The starting design was a 63-residue helical minibinder that had no reliably modelled position on its target, a PNPLA domain-containing protein from a Chloroflexota bacterium. All structures and binding effects here were computed, not measured.

Target sequence: MTPVLFFSRLRTYLKTMAWVAAPQGKIFGDSVYIVSKIPIEQIAAYRPPVAFIVDGGAAIDNNHPGLIQQSFSISIFVQNVQDHMGESVMLGANRAAGTSEGAGLLDIEEEMINQIIDVTVLTTKVMLVEKGLPSATVARGNNPAVFRTIKFSVLLSLY

Starting binder: MRRRRRRRMTEEELRAEFEEFVKEIAKEAKENTKGQFKNYSSVEDFMADAMKNFDDFKDDYFS

Modelled complex:
Amino acid sequence: MTPVLFFSRLRTYLKTMAWVAAPQGKIFGDSVYIVSKIPIEQIAAYRPPVAFIVDGGAAIDNNHPGLIQQSFSISIFVQNVQDHMGESVMLGANRAAGTSEGAGLLDIEEEMINQIIDVTVLTTKVMLVEKGLPSATVARGNNPAVFRTIKFSVLLSLY
Amino acid sequence: MRRRRRRRMTEEELRAEFEEFVKEIAKEAKENTKGQFKNYSSVEDFMADAMKNFDDFKDDYFS
Repeated sequence: MTPVLFFSRLRTYLKTMAWVAAPQGKIFGDSVYIVSKIPIEQIAAYRPPVAFIVDGGAAIDNNHPGLIQQSFSISIFVQNVQDHMGESVMLGANRAAGTSEGAGLLDIEEEMINQIIDVTVLTTKVMLVEKGLPSATVARGNNPAVFRTIKFSVLLSLY
Repeated sequence: MRRRRRRRMTEEELRAEFEEFVKEIAKEAKENTKGQFKNYSSVEDFMADAMKNFDDFKDDYFS
């Protein structure tokens, strides 16, 4: 599988991804984008929770001829709900329900990682490289908004 | 025979591969209780919704 096919499939996979424990709801829905850099200056145009897929480059794997080590990241942007406590952006306003409207960054991050690293439909293996990179607060209206970047790698073919 | 003369898939071939991909998502999610399937009453309903993403997939391939 080539990088183009992989990233296009990953975007579809994230768009179809839904809460396992929640009674209903896609995590991101259509709010999934492949980007060259995180659009911080235009972040107000995006509907949280939103996922940004960023290419991290590829390296030749001399131990596995015909394969490349493809790096990528997924940045999750969350802005929560009207409770005004700031805690809800991290933990969610409706934690027990697990819905994407009230879900916090930590729940979304865990759910997404668990549904990416544990499947074969995307490729042979997606590996988690780095979890819990520093969150950043951004200005977006009156409610706290944060994002966090999770790094992955995957072995792809040169074909 | 293996890779001979083949350069790029046609749109029809690409659609067929994309359909198989989203069908595999549905089968895995249904069998393993992954979240992708639980919001649909059947594989057919999942496929109908997921196939809405084909135009983006096509545009990525041919760009």

Each round mutated the parent, meaning the best design so far. Residues belong to the binder unless marked as the target's.

## Round 1

E24→V, G35→Q, Y40→F and F57→H together likely disfavored complex formation. Neither design was placed reliably, so contacts could not explain why.

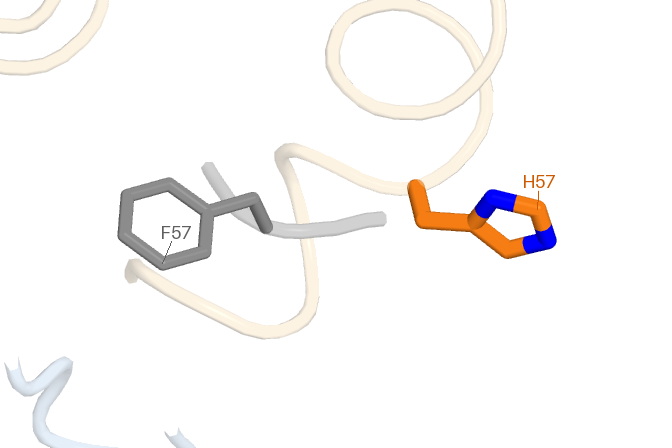
F57→H with the old binder overlaid on the new pose and no target residue near enough to draw; close-ups show old side chains gray, new ones orange and target residues blue. These views use one predicted model apiece and draw its polar contacts as dashes; the text goes by what most predictions agree on, which may be fewer bonds.

## Round 2

G35→F and F57→T, in helices 2 and 3, were predicted to disfavor binding. Again there was no dependable interface to interpret.

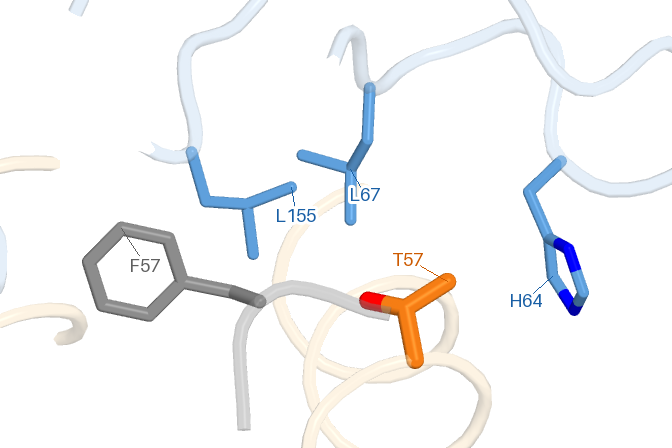
F57→T with the old binder overlaid on the new pose, beside target H64, L67 and L155.

## Round 3

D60→Q removed a negative charge from helix 3, and predicted affinity fell. The binder's placement stayed uncertain.

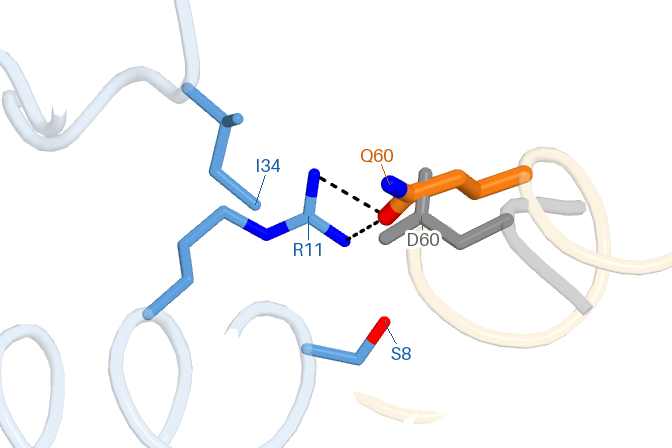
D60→Q with target S8, R11 and I34.

## Round 4

D60→R reversed that same charge and likely disfavored complex formation. No clear pose emerged, but the two results hinted that aspartate was useful here.

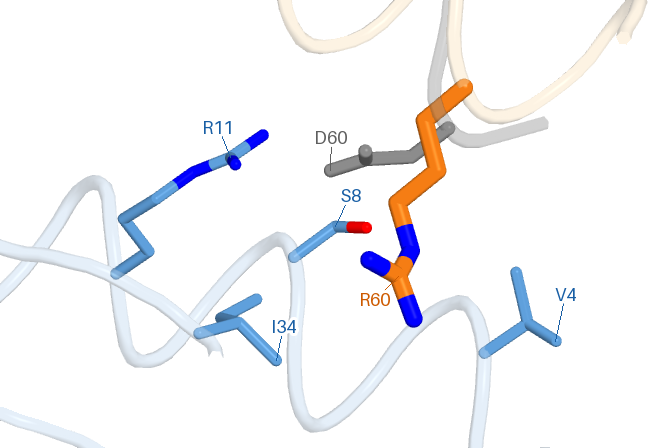
D60→R with target V4, S8, R11 and I34.

## Round 5

N32→K, at the end of helix 1, was predicted to favor binding and became the parent. The binder now had a credible pose, with K32 hydrogen-bonding to the backbone of target Q115. Lysine's longer reach may have supplied an anchor that asparagine could not.

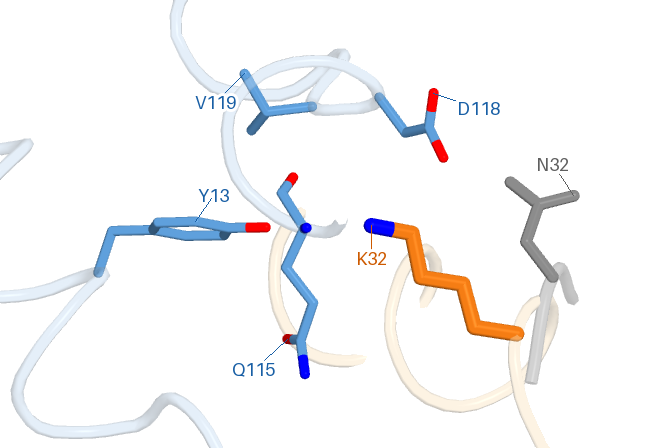
N32→K with target Y13, Q115, D118 and V119.

## Round 6

I25→M changed a residue packed against target Y13 and V121, and Q36→P one that grazed target V20 and P23. Predicted affinity fell sharply, and the pose became uncertain. Proline may have disrupted helix 2, although it was not tested alone.

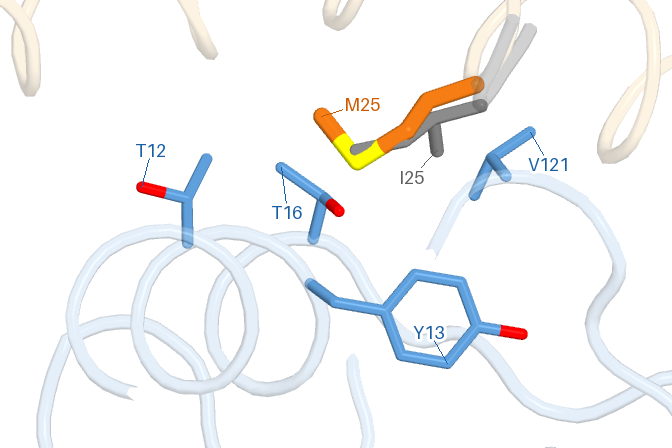
I25→M with target T12, Y13, T16 and V121.

## Round 7

V22→I, E24→I, Y40→V and A50→G came together. E24 had rested on target V121, while V22, Y40 and A50 only brushed target T12, K26 and T16, respectively. The set likely disfavored complex formation and left no trustworthy pose. Glycine loosening helix 3 was one possible cause.

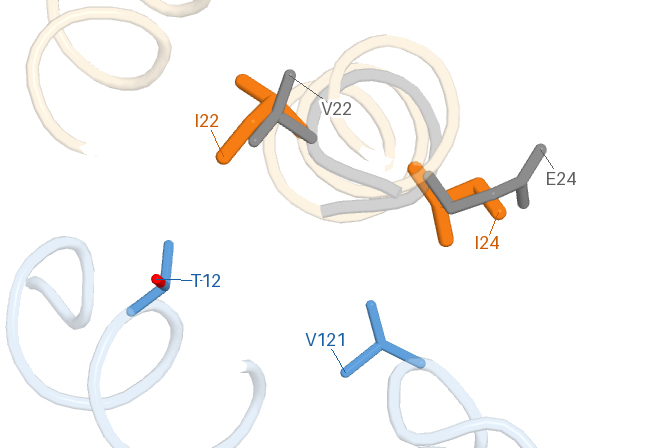
E24→I and V22→I with target T12 and V121.

## Round 8

E24→P replaced a contact with target V121, and D60→E lengthened an acid that hydrogen-bonded to target S8 and salt-bridged target R11. The pair was predicted to strongly disfavor binding, with no reliable placement. A mid-helix proline was the obvious suspect, but glutamate may also have fitted poorly.

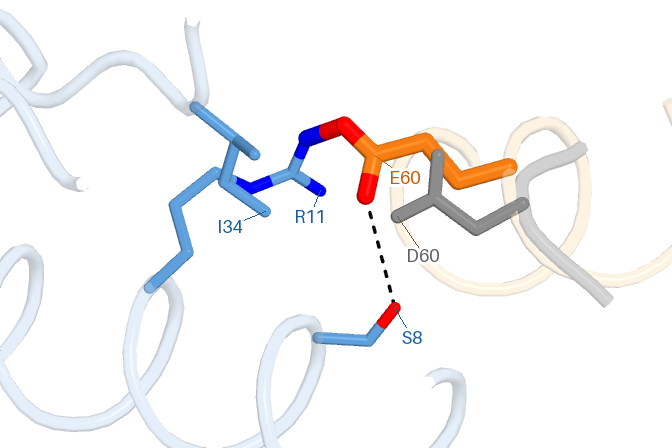
D60→E with target S8, R11 and I34.

## Round 9

F21→Y altered a ring nestled among target R9, T12, V121 and L122, while A50→Y enlarged a residue skimming target T16. Modelled affinity dropped steeply, and the binder no longer docked convincingly. A buried hydroxyl at 21 or crowding at 50 could have been responsible.

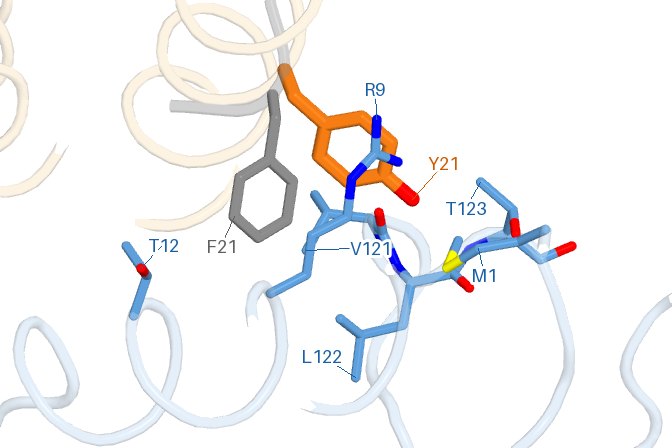
F21→Y overlaid on the parent's pose, with target residues including R9, T12, V121 and L122.

## Round 10

This round combined F18→Q, I25→M, F37→Y and K38→E. F18 had packed against target T12 and I25 against target Y13 and V121, while F37 and K38 lightly touched the target loop around P23. The combination likely disfavored complex formation. No dependable pose remained, perhaps partly because glutamine gave up F18's hydrophobic packing.

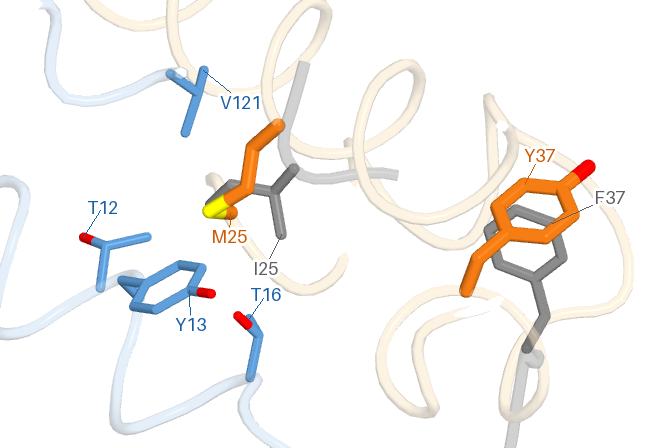
I25→M and F37→Y with target T12, Y13, T16 and V121.

## Round 11

The mutations were E17→K, F37→Y, N53→Q and F57→Y. E17 had salt-bridged target R9, F37 grazed target P23, N53 rested on target T12, and F57 lay against target L5, S8 and R9. Together they were predicted to strongly disfavor binding, leaving the pose unresolved. Lysine facing an arginine plausibly contributed repulsion.

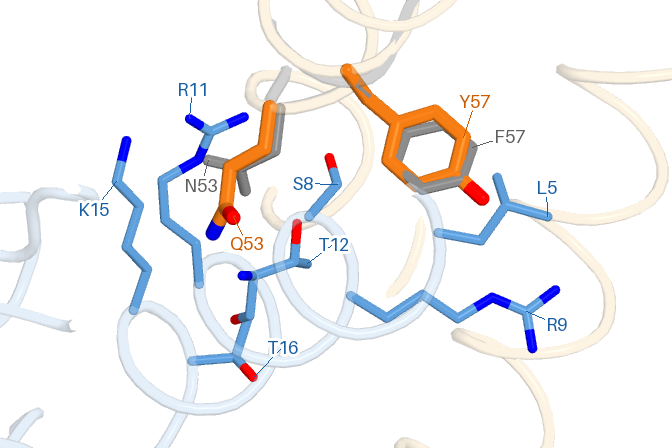
F57→Y and N53→Q overlaid on the parent's pose, with target residues including L5, S8, R9 and T12.

## Round 12

I25→M was paired with K34→L. I25 had packed against target Y13 and V121, whereas loop residue K34 had no consistent contact. Predicted affinity rose sharply, and both mutations were carried forward.

M25 kept the same partners, and L34 lightly touched target Y13, V20, Q115 and V119. The pose shifted: E28 and K32 gained hydrogen bonds to the backbones of target V121 and D118, respectively, and Q36 gained one to target T16. Meanwhile E24 left target V121, and E28 left target Y13. Leucine may have suited this largely nonpolar patch better than lysine, but neither mutation was isolated.

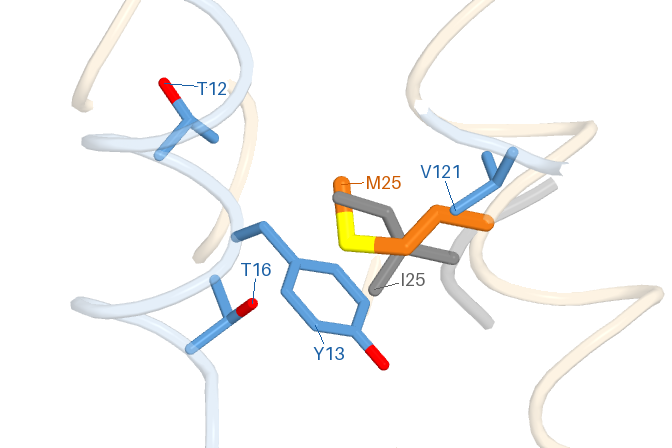
I25→M with target T12, Y13, T16 and V121.

## Round 13

Y61→F removed the hydroxyl from a ring resting on target L5. This likely disfavored complex formation by a wide margin. F61 packed against target V4 and L5, and E17 also reached that leucine, but distant N39 lost its hold on target A18 and G25. Gains at one end may have cost contacts at the other.

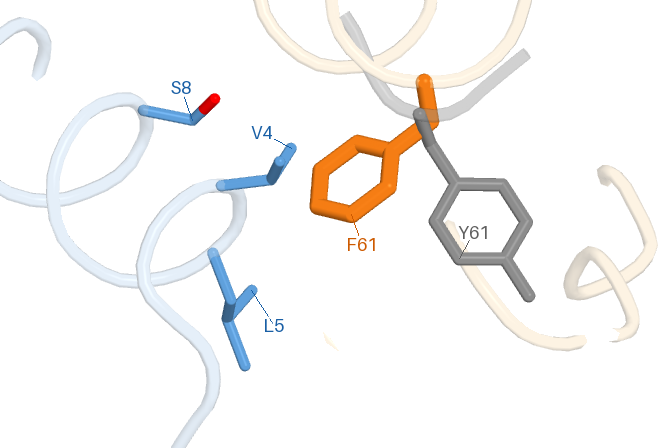
Y61→F with target V4, L5 and S8.

## Round 14

L34→F enlarged the residue brushing target Y13, V20, Q115 and V119, and was predicted to strongly disfavor binding. F34 packed against target Q115 and V119, and Q36 and N39 gained hydrogen bonds to the target backbone. However, F21, M25 and K38 lost packing with target L122, V121 and V20, respectively. The ring may have wedged those surfaces apart.

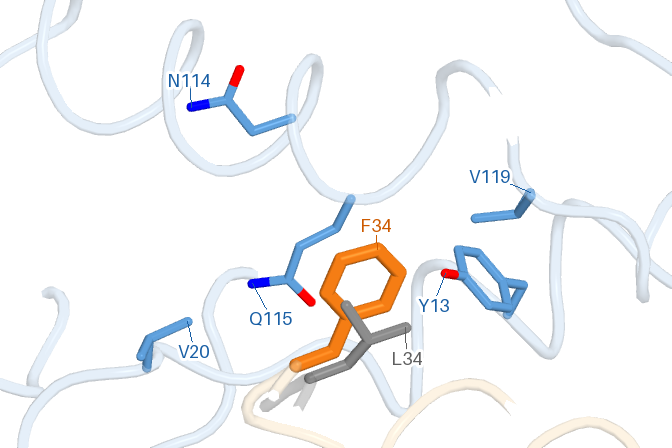
L34→F with target Y13, V20, N114, Q115 and V119.

## Round 15

E28→L replaced a glutamate that lay against target V119 and T120, hydrogen-bonding to the target's T120 side chain and its T120 and V121 backbone. Computed affinity fell steeply, and no reliable pose survived. Leucine's side chain cannot form hydrogen bonds, which probably released this target loop.

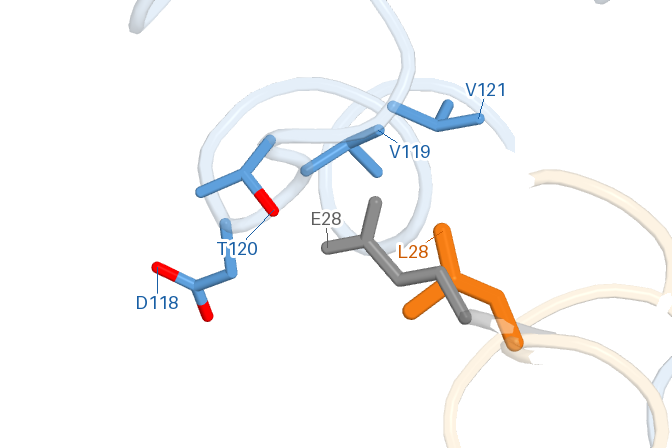
E28→L with target D118, V119, T120 and V121.

## Round 16

F46→K and Y61→L replaced aromatics resting on target T16 and L5, respectively. The pair likely disfavored complex formation severely. K46 hydrogen-bonded to the backbone of target T16, M25 gained packing on that threonine, and L61 contacted target V4 and L5. But Q36 lost target T16 and K38 lost target V20, suggesting that helix 2 had been unseated.

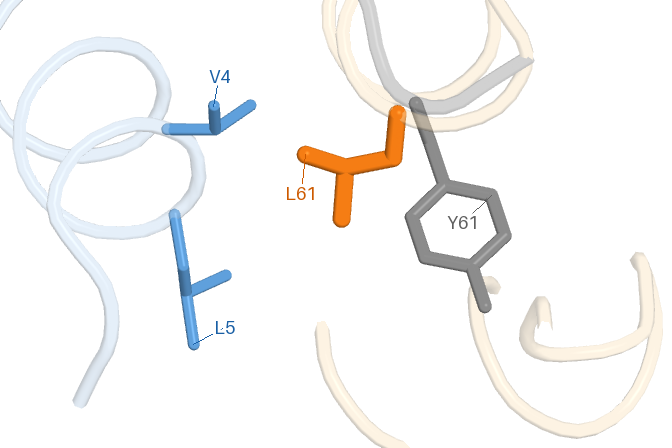
Y61→L with target V4 and L5.

## Round 17

R2→S, E17→D, V22→L and D56→E came together. R2 and V22 had no persistent target contacts, E17 salt-bridged target R9, and D56 had a backbone hydrogen bond to target R11 and a salt bridge with target K15. The set was predicted to favor binding and became the parent.

E56 packed against target R11 and salt-bridged both it and target K15. D17 kept its bridge, L22 grazed target T12, and S2 stayed uninvolved. M25 gained packing on target T16, while N53 loosened from target T12. Glutamate's extra reach at 56 was a plausible reason, though no single mutation could be credited.

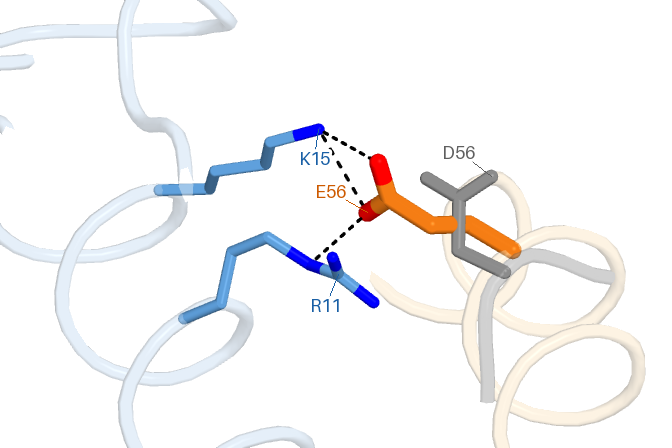
D56→E with target R11 and K15.

## Round 18

Q36→L replaced a residue that packed against and hydrogen-bonded to target T16, and N53→L one that skimmed target T12 and K15. Predicted affinity fell sharply. L53 packed against both its neighbours, but L36 only brushed target T16 and A18, and M25 lost its packing on that threonine. The new nonpolar contact probably could not repay these losses.

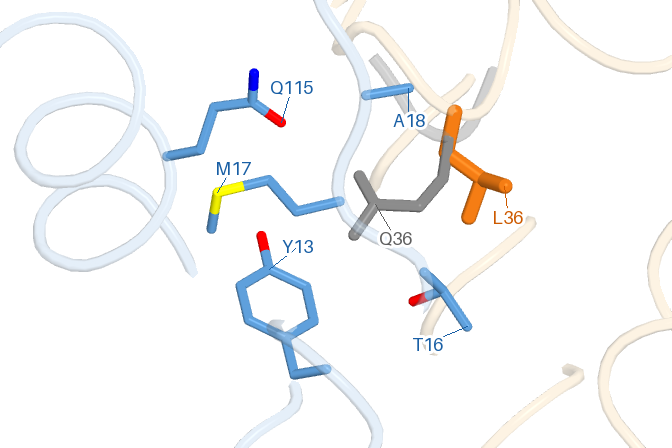
Q36→L with target Y13, T16, M17, A18 and Q115.

## The resulting design

The best design came from round 17 and was predicted to bind far better than the start, with a confidently modelled interface. It carried R2→S, E17→D, V22→L, I25→M, N32→K, K34→L and D56→E.

Final binder: MSRRRRRRMTEEELRADFEEFLKEMAKEAKEKTLGQFKNYSSVEDFMADAMKNFDEFKDDYFS

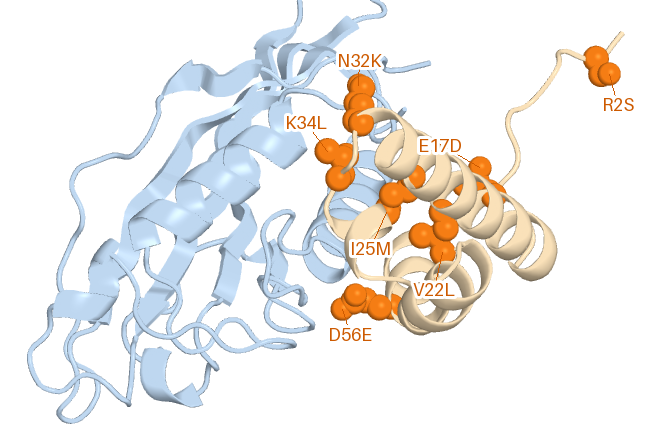
The final complex, with the target pale blue, the binder pale orange and side chains that differ from the start as orange spheres.

## What this target wants

Along the target's basic helix, the predictions favored acids: D17 for target R9, E56 for target R11 and K15, and D60 for target S8 and R11. D49 added a bridge to target loop residue K26. Hydrophobic side chains at 18, 21, 25, 46 and 57 covered the target helix from L5 to T16, with F21 also reaching target V121 and L122.

Elsewhere, they favored hydrogen-bonding side chains: glutamate at 28 for target T120 and V121, lysine at 32 for the backbone of target D118, glutamine at 36 for target T16, and asparagine at 39 for the backbone of target G25. Leucine was preferred over phenylalanine at 34, and tyrosine over phenylalanine at 61.

The predictions argued against removing the acids at 28 and 60. Less certainly, since these came in combinations, they disfavored helical prolines, a positive charge at 17 and leucine at 36. Extra local packing repeatedly failed to improve modelled binding when established contacts elsewhere were lost.